# Engineering a nanobody against an HPr domain-containing protein

The target is an HPr domain-containing protein from Cupriavidus.

Target sequence: MSSPHGLQGRRATRLTTTASQFECNIQLSSNDCAADAKNVSEVMRLSARAGLRLRIQASGPDESVALRVICALLTD

Starting nanobody, numbered sequentially along the chain: QLQLVESGGGLVQAGGSLRLSCTASGSAPIMGWFRQGPGKEREFVAVIIVSSGRTYYVDSVKGRFTISRDNAKNTLYLQMNSLKSEDTAVYYCAAETSEYGGGFYWGKGTRVTVSS

Predicted complex (target, then binder):
């Protein structure tokens, strides 16, 4: 379970910087809100409205490693 | 449990180099380095996919840091060149083993201090 605290403030920038190093498309979602993990404005808007659970989906050539690294950051 | 032991940290002047090592008790498909600076969140530094050798780095270290692995020794390295004060952090070796997302195992960390 990923915490919305992983998306607040400097953590949003950390996530976006990390996600941008991968080629795949990475989407974050919570309730009815979604964000491109590579877009800091979308991530910050999601963190302002996110519920208790956060879902991460990655699609592309490096989806496995991207998902693992991002999950490691969100669950620390 | 996969065990990870880091070494090679220390005090170094800006512009200098260090090489970190991490010895793993077993194989893992994805291994990497993360770091946590004073008053900061832990951040991604570099990761390697063991089967392909494909590497990924955070932009702030590209061209300065090189991640590599000696498969025979189950040892992960991070060569850190052109060090900056911003690189001061505890560096953690991490490895993902066949678990679904969030399955990273972590070392205890090795401290790197870059003095200006």
């Amino acid at each position: 379970m990923s915490s919305p605290h992983g998306l607040q403030g400097r953590r949003a920038t950390r996530l976006t910087t990390t996600a941008s190093q991968f080629e795949c498309n990475i989407q974050l979602s919570s309730n009815d809100c979604a964000a491109d993990a590579k877009n800091v404005s979308e991530v910050m808007r999601l963190s302002a409205r996110a519920g208790l659970r956060l879902r991460i989906q990655a699609s592309g050539p490096d989806e496995s490693v991207a998902l693992r690294v991002i999950c490691a950051l969100l669950t620390d | 449990q996969l065990q990870l032991v880091e070494s090679g940290g220390g005090l170094v002047q800006a512009g200098g180099s260090l090489r970190l090592s991490c010895t793993a008790s077993g194989s893992a498909p994805i291994m990497g380095w993360f770091r946590q600076g004073p008053g900061k969140e832990r951040e991604f530094v570099a990761v390697i996919i063991v089967s392909s050798g494909r590497t990924y780095y955070v932009d702030s270290v590209k061209g300065r840091f090189t991640i590599s692995r000696d498969n025979a020794k189950n040892t992960l390295y991070l060569q850190m060149n052109s060090l900056k004060s911003e690189d001061t952090a505890v560096y953690y070796c991490a490895a993902e083993t066949s678990e679904y997302g969030g399955g990273f195992y972590w070392g205890k960390g090795t401290r790197v201090t870059v003095s200006s």

All structures and binding effects described here come from computed models of the complex, not from measurement.

## The binding loops and the target's Val65–Ala72 surface

The first design combines Y56L, just after the nanobody's second binding loop (CDR2), with E96N and F104V in CDR3. Checked in silico, it looks like a large downgrade. In the parent, binder Tyr56 lies against target Phe22, Asp62 and Val65, Glu96 forms a salt bridge with target Arg68, and Phe104 covers target Arg68 and Ala72. With both rings and the charge removed, the nanobody cannot be placed reliably, though no single replacement can be blamed.

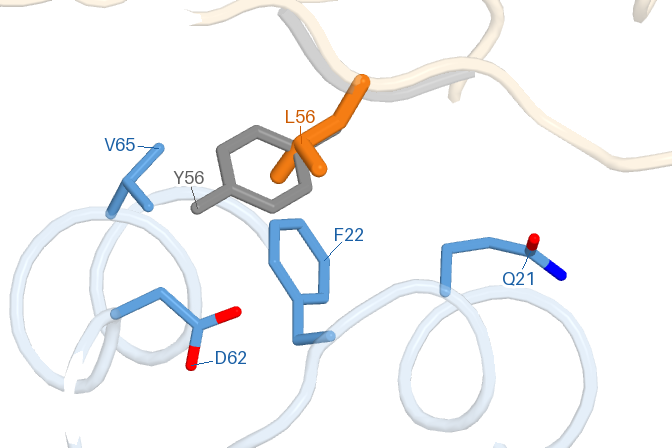
Y56L overlaid on the parent's pose, with the old side chain gray, the new one orange, and target Gln21, Phe22, Asp62 and Val65 blue. Throughout, dashed lines are the polar contacts of just the one model drawn; a bond that most other predictions lack is treated as absent in the text.

Carrying I30W in CDR1, the binder is predicted to be severely impaired relative to the parent. Its Ile30 rests against target Val65 and Arg68, whereas the tryptophan design finds no dependable binding mode. The indole is probably too bulky for this space.

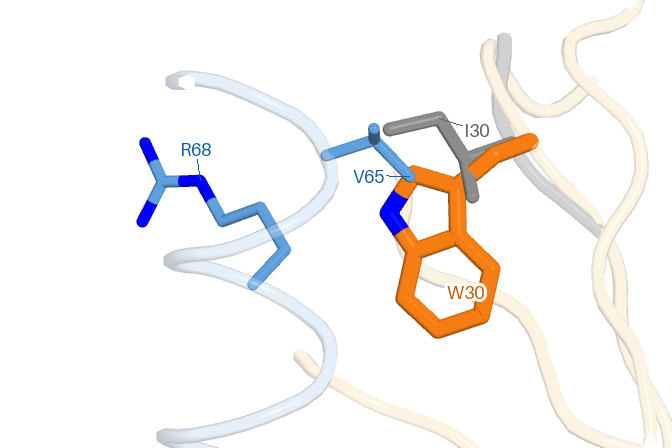
I30W beside target Val65 and Arg68.

In silico, S98P in CDR3 should raise affinity for the target. Neither serine nor proline makes lasting contact there, so contacts do not explain the gain. Proline restricts the backbone and may steady a useful loop shape. This design becomes the parent.

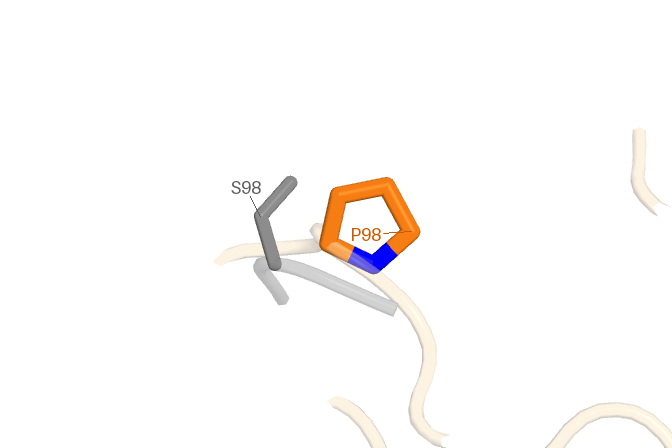
S98P, with no target residue near enough to draw.

According to the prediction, the E96I design binds far worse than the parent. Isoleucine cannot reproduce the salt bridge from binder Glu96 to target Arg68, and the modelled complex becomes uncertain. A branched hydrocarbon seems a poor partner for this arginine.

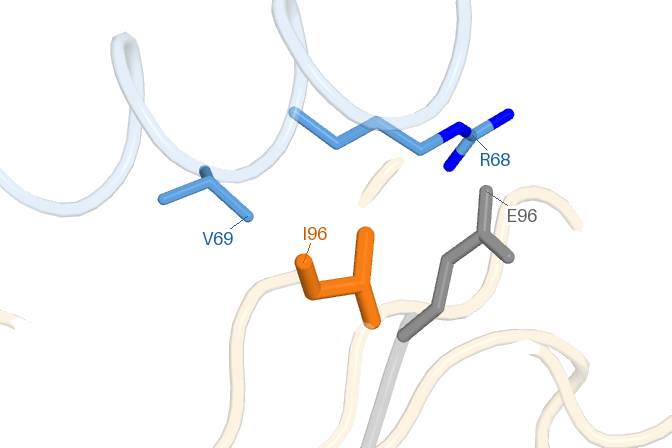
E96I near target Arg68 and Val69.

With I49Y in CDR2 and E96S, the binder is expected to grip the target less well. Its Tyr49 keeps isoleucine's contact with target Val65 and adds hydrogen bonds to that residue's backbone and to target Ser64. Binder Ser96 still touches target Arg68, but the salt bridge is gone. New hydrogen bonds from CDR3 to target Arg68 and Glu63 apparently fail to compensate: added contacts need not make a better design.

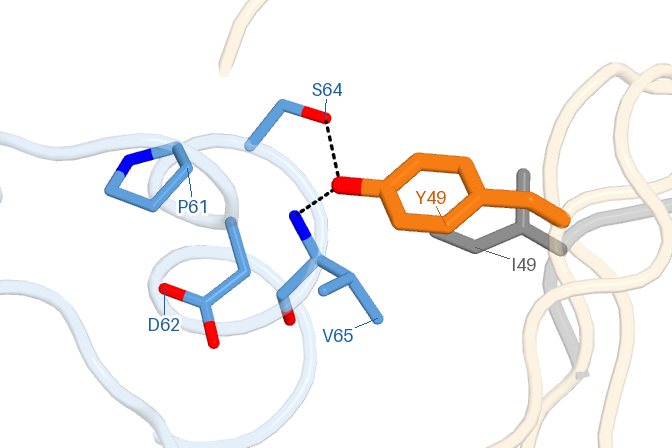
I49Y among target Pro61, Asp62, Ser64 and Val65.

Checked in silico, V47I at the base of CDR2 looks like a major downgrade. Binder Val47 touches both Val65 and Val69 of the target, while isoleucine reaches only Val69. Binder Phe34 also loses contact with target Val69 and Ala72. The fit appears so close that one extra carbon disturbs the neighboring packing.

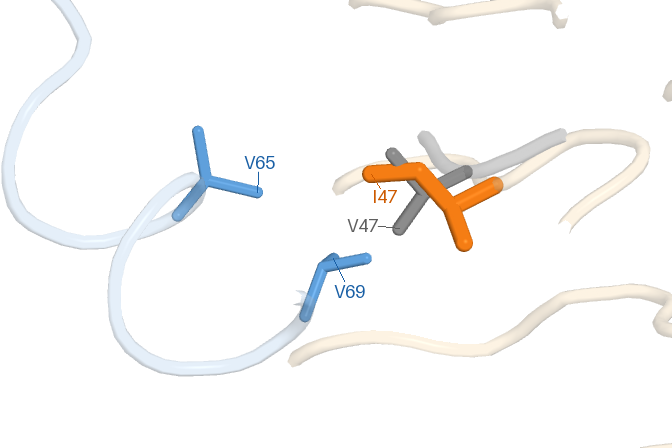
V47I facing target Val65 and Val69.

## Around target Arg68 and Phe22

Carrying Y56R and the CDR3 replacement G102D, the binder is greatly weakened in predicted binding. In the parent, Tyr56 covers target Phe22, Asp62 and Val65, and the Gly102 backbone hydrogen-bonds to target Arg68. Each new charge has an opposite charge nearby on the target, yet no convincing complex emerges. Charge matching evidently is not enough.

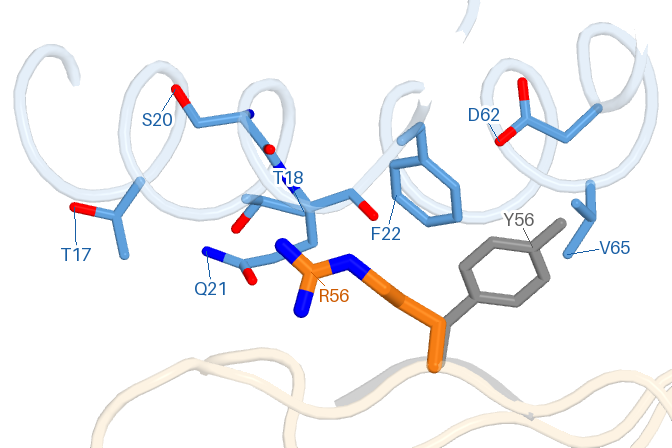
Y56R superimposed on the parent's pose, near target Gln21, Phe22, Asp62 and Val65.

In silico, G102D alone should lower affinity. The backbone hydrogen bond disappears and binder Asp102 only grazes target Arg68, perhaps because the bond needs a conformation that favors glycine. The loss is milder than in the previous design, suggesting that Y56R adds damage of its own there.

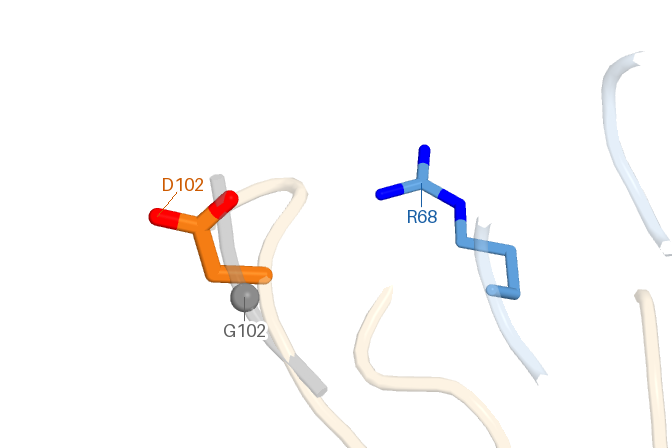
G102D next to target Arg68.

According to the prediction, a design with E96K, T97E and F104R binds much worse than the parent. All three original binder residues engage target Arg68: Glu96 by charge, Thr97 through its backbone and Phe104 by packing. The new design has no well-defined position on the target, plausibly because lysine and arginine bring positive charges beside Arg68.

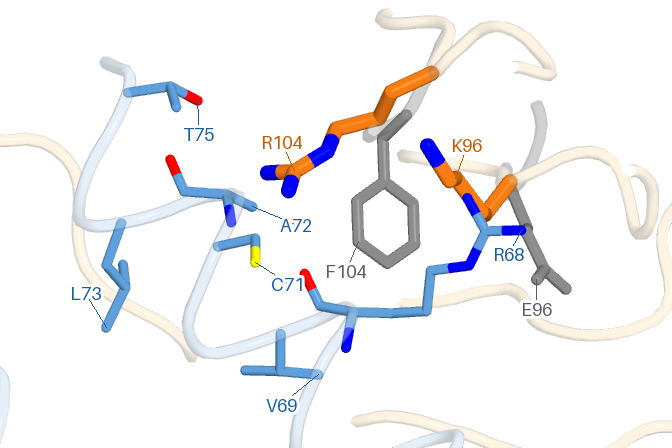
F104R and E96K overlaid on the parent's pose, with target Arg68, Val69, Ala72 and their neighbors.

With F104R alone, the modelled binder grips the target far less well. Its phenylalanine ring had lain across target Arg68 and Ala72, and exchanging it for a positive side chain is enough to leave the binding mode unresolved. Lost nonpolar packing and repulsion probably both contribute.

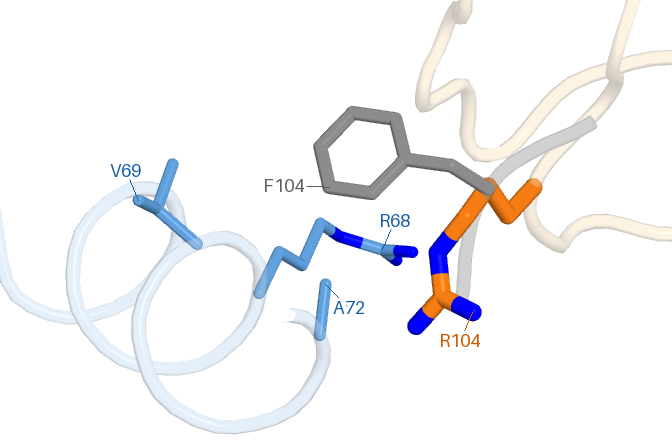
F104R by target Arg68, Val69 and Ala72.

Checked in silico, Y56T with T97W looks like an upgrade. Binder Thr56 gives up the tyrosine's contacts with target Asp62 and Val65 and sits against target Gln21 and Phe22. Binder Trp97 loses the backbone hydrogen bond to target Arg68 and finds no persistent partner. Elsewhere, binder Ile30, Val47 and Asp59 gain contacts with target Arg68, Phe22 and Gln21, respectively. The interface may settle more favorably as a whole, but neither replacement can take sole credit. Both pass into the new parent.

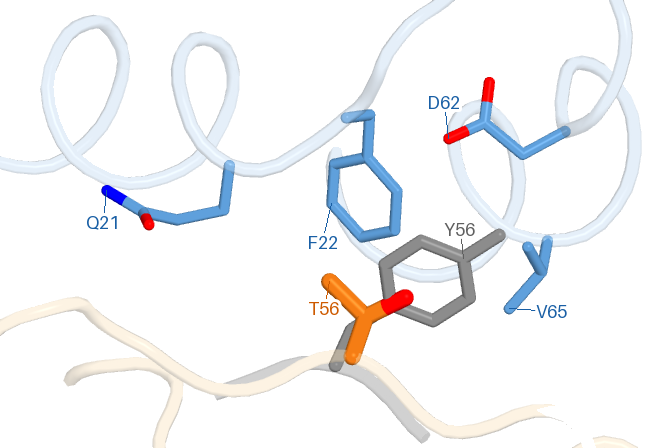
Y56T with target Gln21, Phe22, Asp62 and Val65.

## Binder position 96 and the neighboring loops

Carrying I30L and E96K, the binder is predicted to be badly impaired relative to this parent. Leucine reshapes a side chain that fits against target Val65 and Arg68, while lysine reverses the charge that pairs with Arg68. The model yields no trustworthy complex. Repulsion is a likely cause, although the leucine's share is unknown.

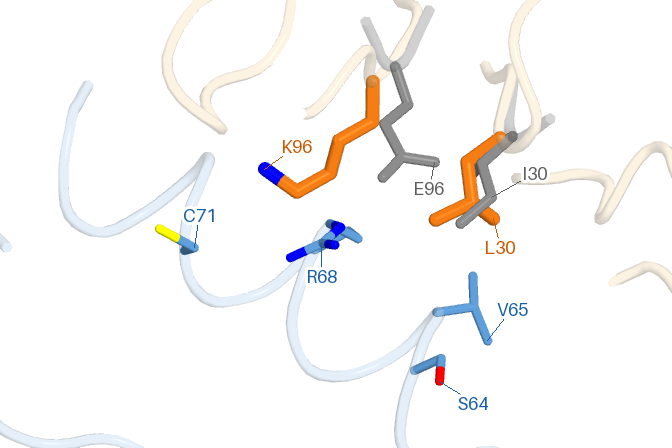
E96K and I30L placed on the parent's pose, near target Ser64, Val65, Arg68 and Cys71.

In silico, E96Y should sharply lower affinity. An aromatic ring can stack against arginine, but it cannot supply binder Glu96's salt bridge to target Arg68. In this parent, the exchange leaves the nanobody without a reliable placement.

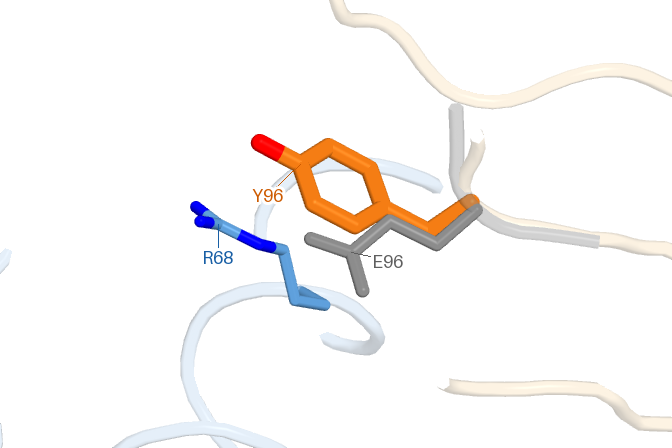
E96Y superimposed on the parent's pose beside target Arg68.

According to the prediction, the design combining P29E in CDR1, I49E and E96Y binds better than the parent. Binder Glu29, like the proline before it, has no regular target contact. Binder Glu49 retains isoleucine's contact with target Val65, and Tyr96 lies against target Arg68 without a salt bridge.

The same tyrosine that fails alone is thus accepted in company, and the contacts do not show why. The new glutamates may restore a favorable overall charge, or removing proline may let CDR1 adjust. All three replacements are carried forward.

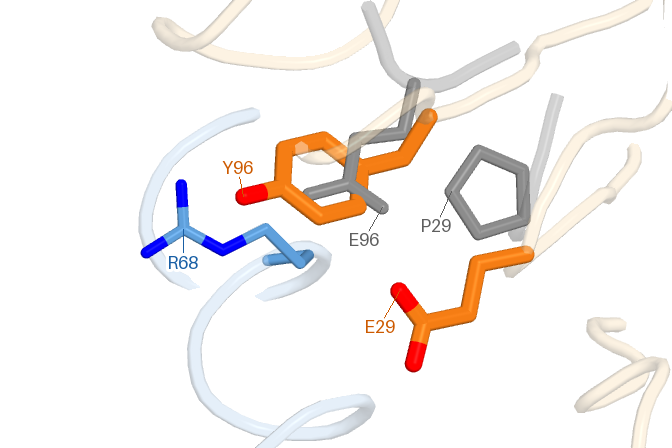
E96Y and P29E with target Arg68.

With E49I, T56Y and Y96A, the binder is expected to hold the target much more weakly. The restored Ile49 still meets target Val65, and the restored Tyr56 hydrogen-bonds to target Asp62. However, binder Ala96 scarcely reaches target Arg68, and binder Val47 loses target Phe22. These packing losses may outweigh the gains, which include a salt bridge from binder Glu29 to Arg68.

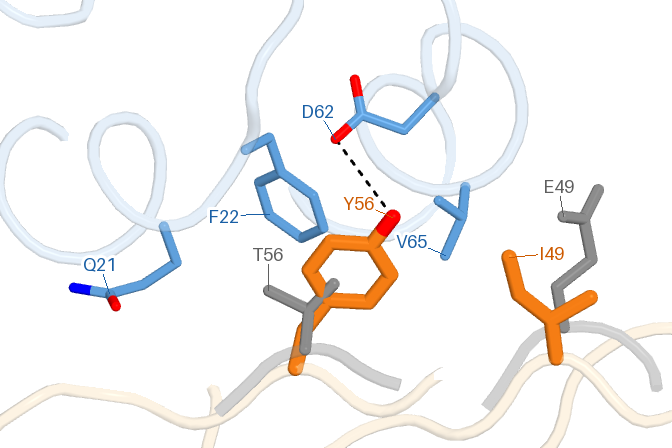
T56Y and E49I near target Gln21, Phe22, Asp62 and Val65.

## The nonpolar patch around target Val69

Checked in silico, the combination of V47M, E49F and F104M looks like a steep downgrade. The parent's Val47, Glu49 and Phe104 together cover target Phe22, Val65, Arg68, Val69 and Ala72. Although every replacement is hydrophobic, the design adopts no clear binding mode, suggesting that this surface selects for shape as well.

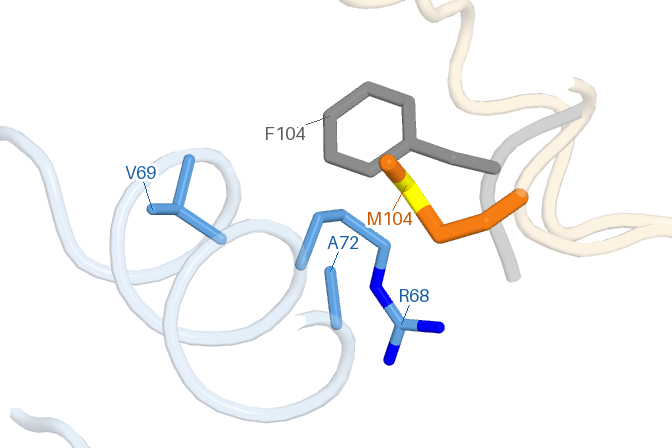
F104M overlaid on the parent's pose, with target Arg68, Val69 and Ala72.

Carrying I30N, V47L and Y96N, the binder falls far below the parent in computed binding. Its Asn30 and Leu47 each retain only target Val65, the former losing Arg68 and the latter Phe22 and Val69. Binder Asn96 merely brushes target Arg68. A salt bridge from binder Glu29 to Arg68 appears again, and again seems unable to offset the thinner packing.

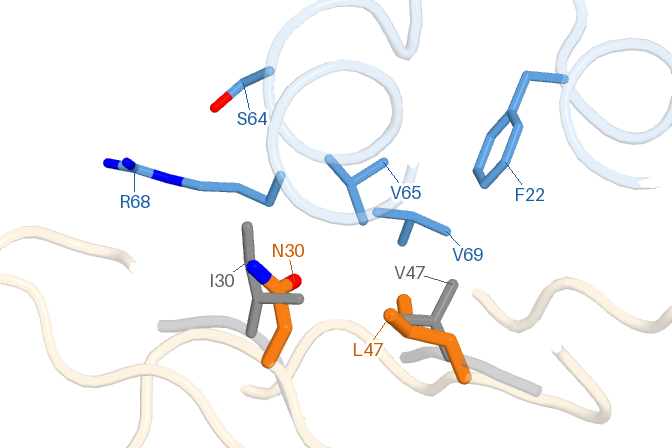
V47L and I30N among target Phe22, Ser64, Val65, Arg68 and Val69.

In silico, F104E should reduce affinity. Binder Glu104 forms a salt bridge with target Arg68 and still touches target Ala72, but loses the ring's contact with target Val69. Binder Glu49 also parts from target Val65. The charge suits the arginine, yet broad aromatic packing appears to be worth more, and the parent is kept.

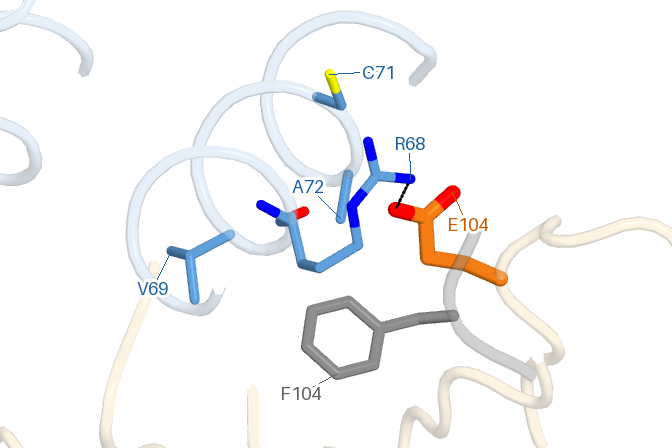
F104E beside target Arg68, Val69, Cys71 and Ala72.

## The whole interface

The best design carries P29E, I49E, Y56T, E96Y, T97W and S98P, and is predicted to bind far better than the starting nanobody, with a confidently modelled interface.

Final sequence: QLQLVESGGGLVQAGGSLRLSCTASGSAEIMGWFRQGPGKEREFVAVIEVSSGRTTYVDSVKGRFTISRDNAKNTLYLQMNSLKSEDTAVYYCAAYWPEYGGGFYWGKGTRVTVSS

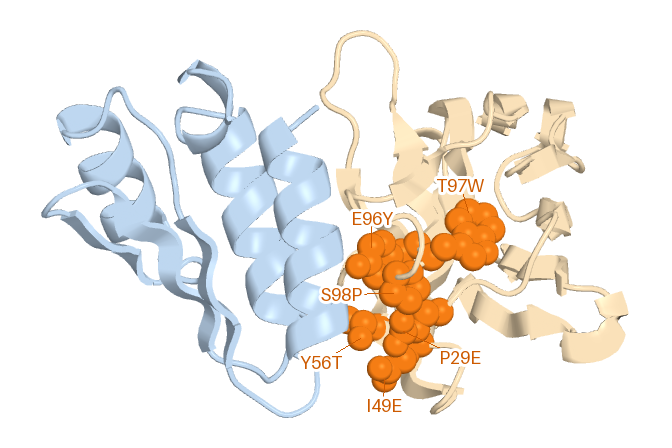
The final complex, with the target pale blue, the binder pale orange and side chains that differ from the start as orange spheres.

The predictions favor closely fitted nonpolar side chains along the target helix bearing Val65, Val69 and Ala72. Binder Ile30, Phe34, Val47 and Phe104 supply them. Position 47 favors valine even over isoleucine, position 30 isoleucine over tryptophan, and position 104 phenylalanine over either charge.

Target Arg68 is best served by that packing, a backbone hydrogen bond from binder Gly102, and a substantial partner at binder position 96. That partner can be glutamate, or tyrosine when Glu29 and Glu49 accompany it. Binder Pro98 helps without steady target contact, and Thr56, facing target Gln21 and Phe22, is favored together with Trp97.

Other contacts are present but untested by replacement. Binder Glu41 and Arg54 form salt bridges with target Arg11 and Glu23, respectively, and binder Phe44 rests on target Thr18 and Val69.

The models argue against placing positive charge beside target Arg68, enlarging the snug residues at binder positions 30 and 47, and trading packing for extra polar contacts. They also favor judging replacements in context, since one that is harmful alone can belong to a better combination.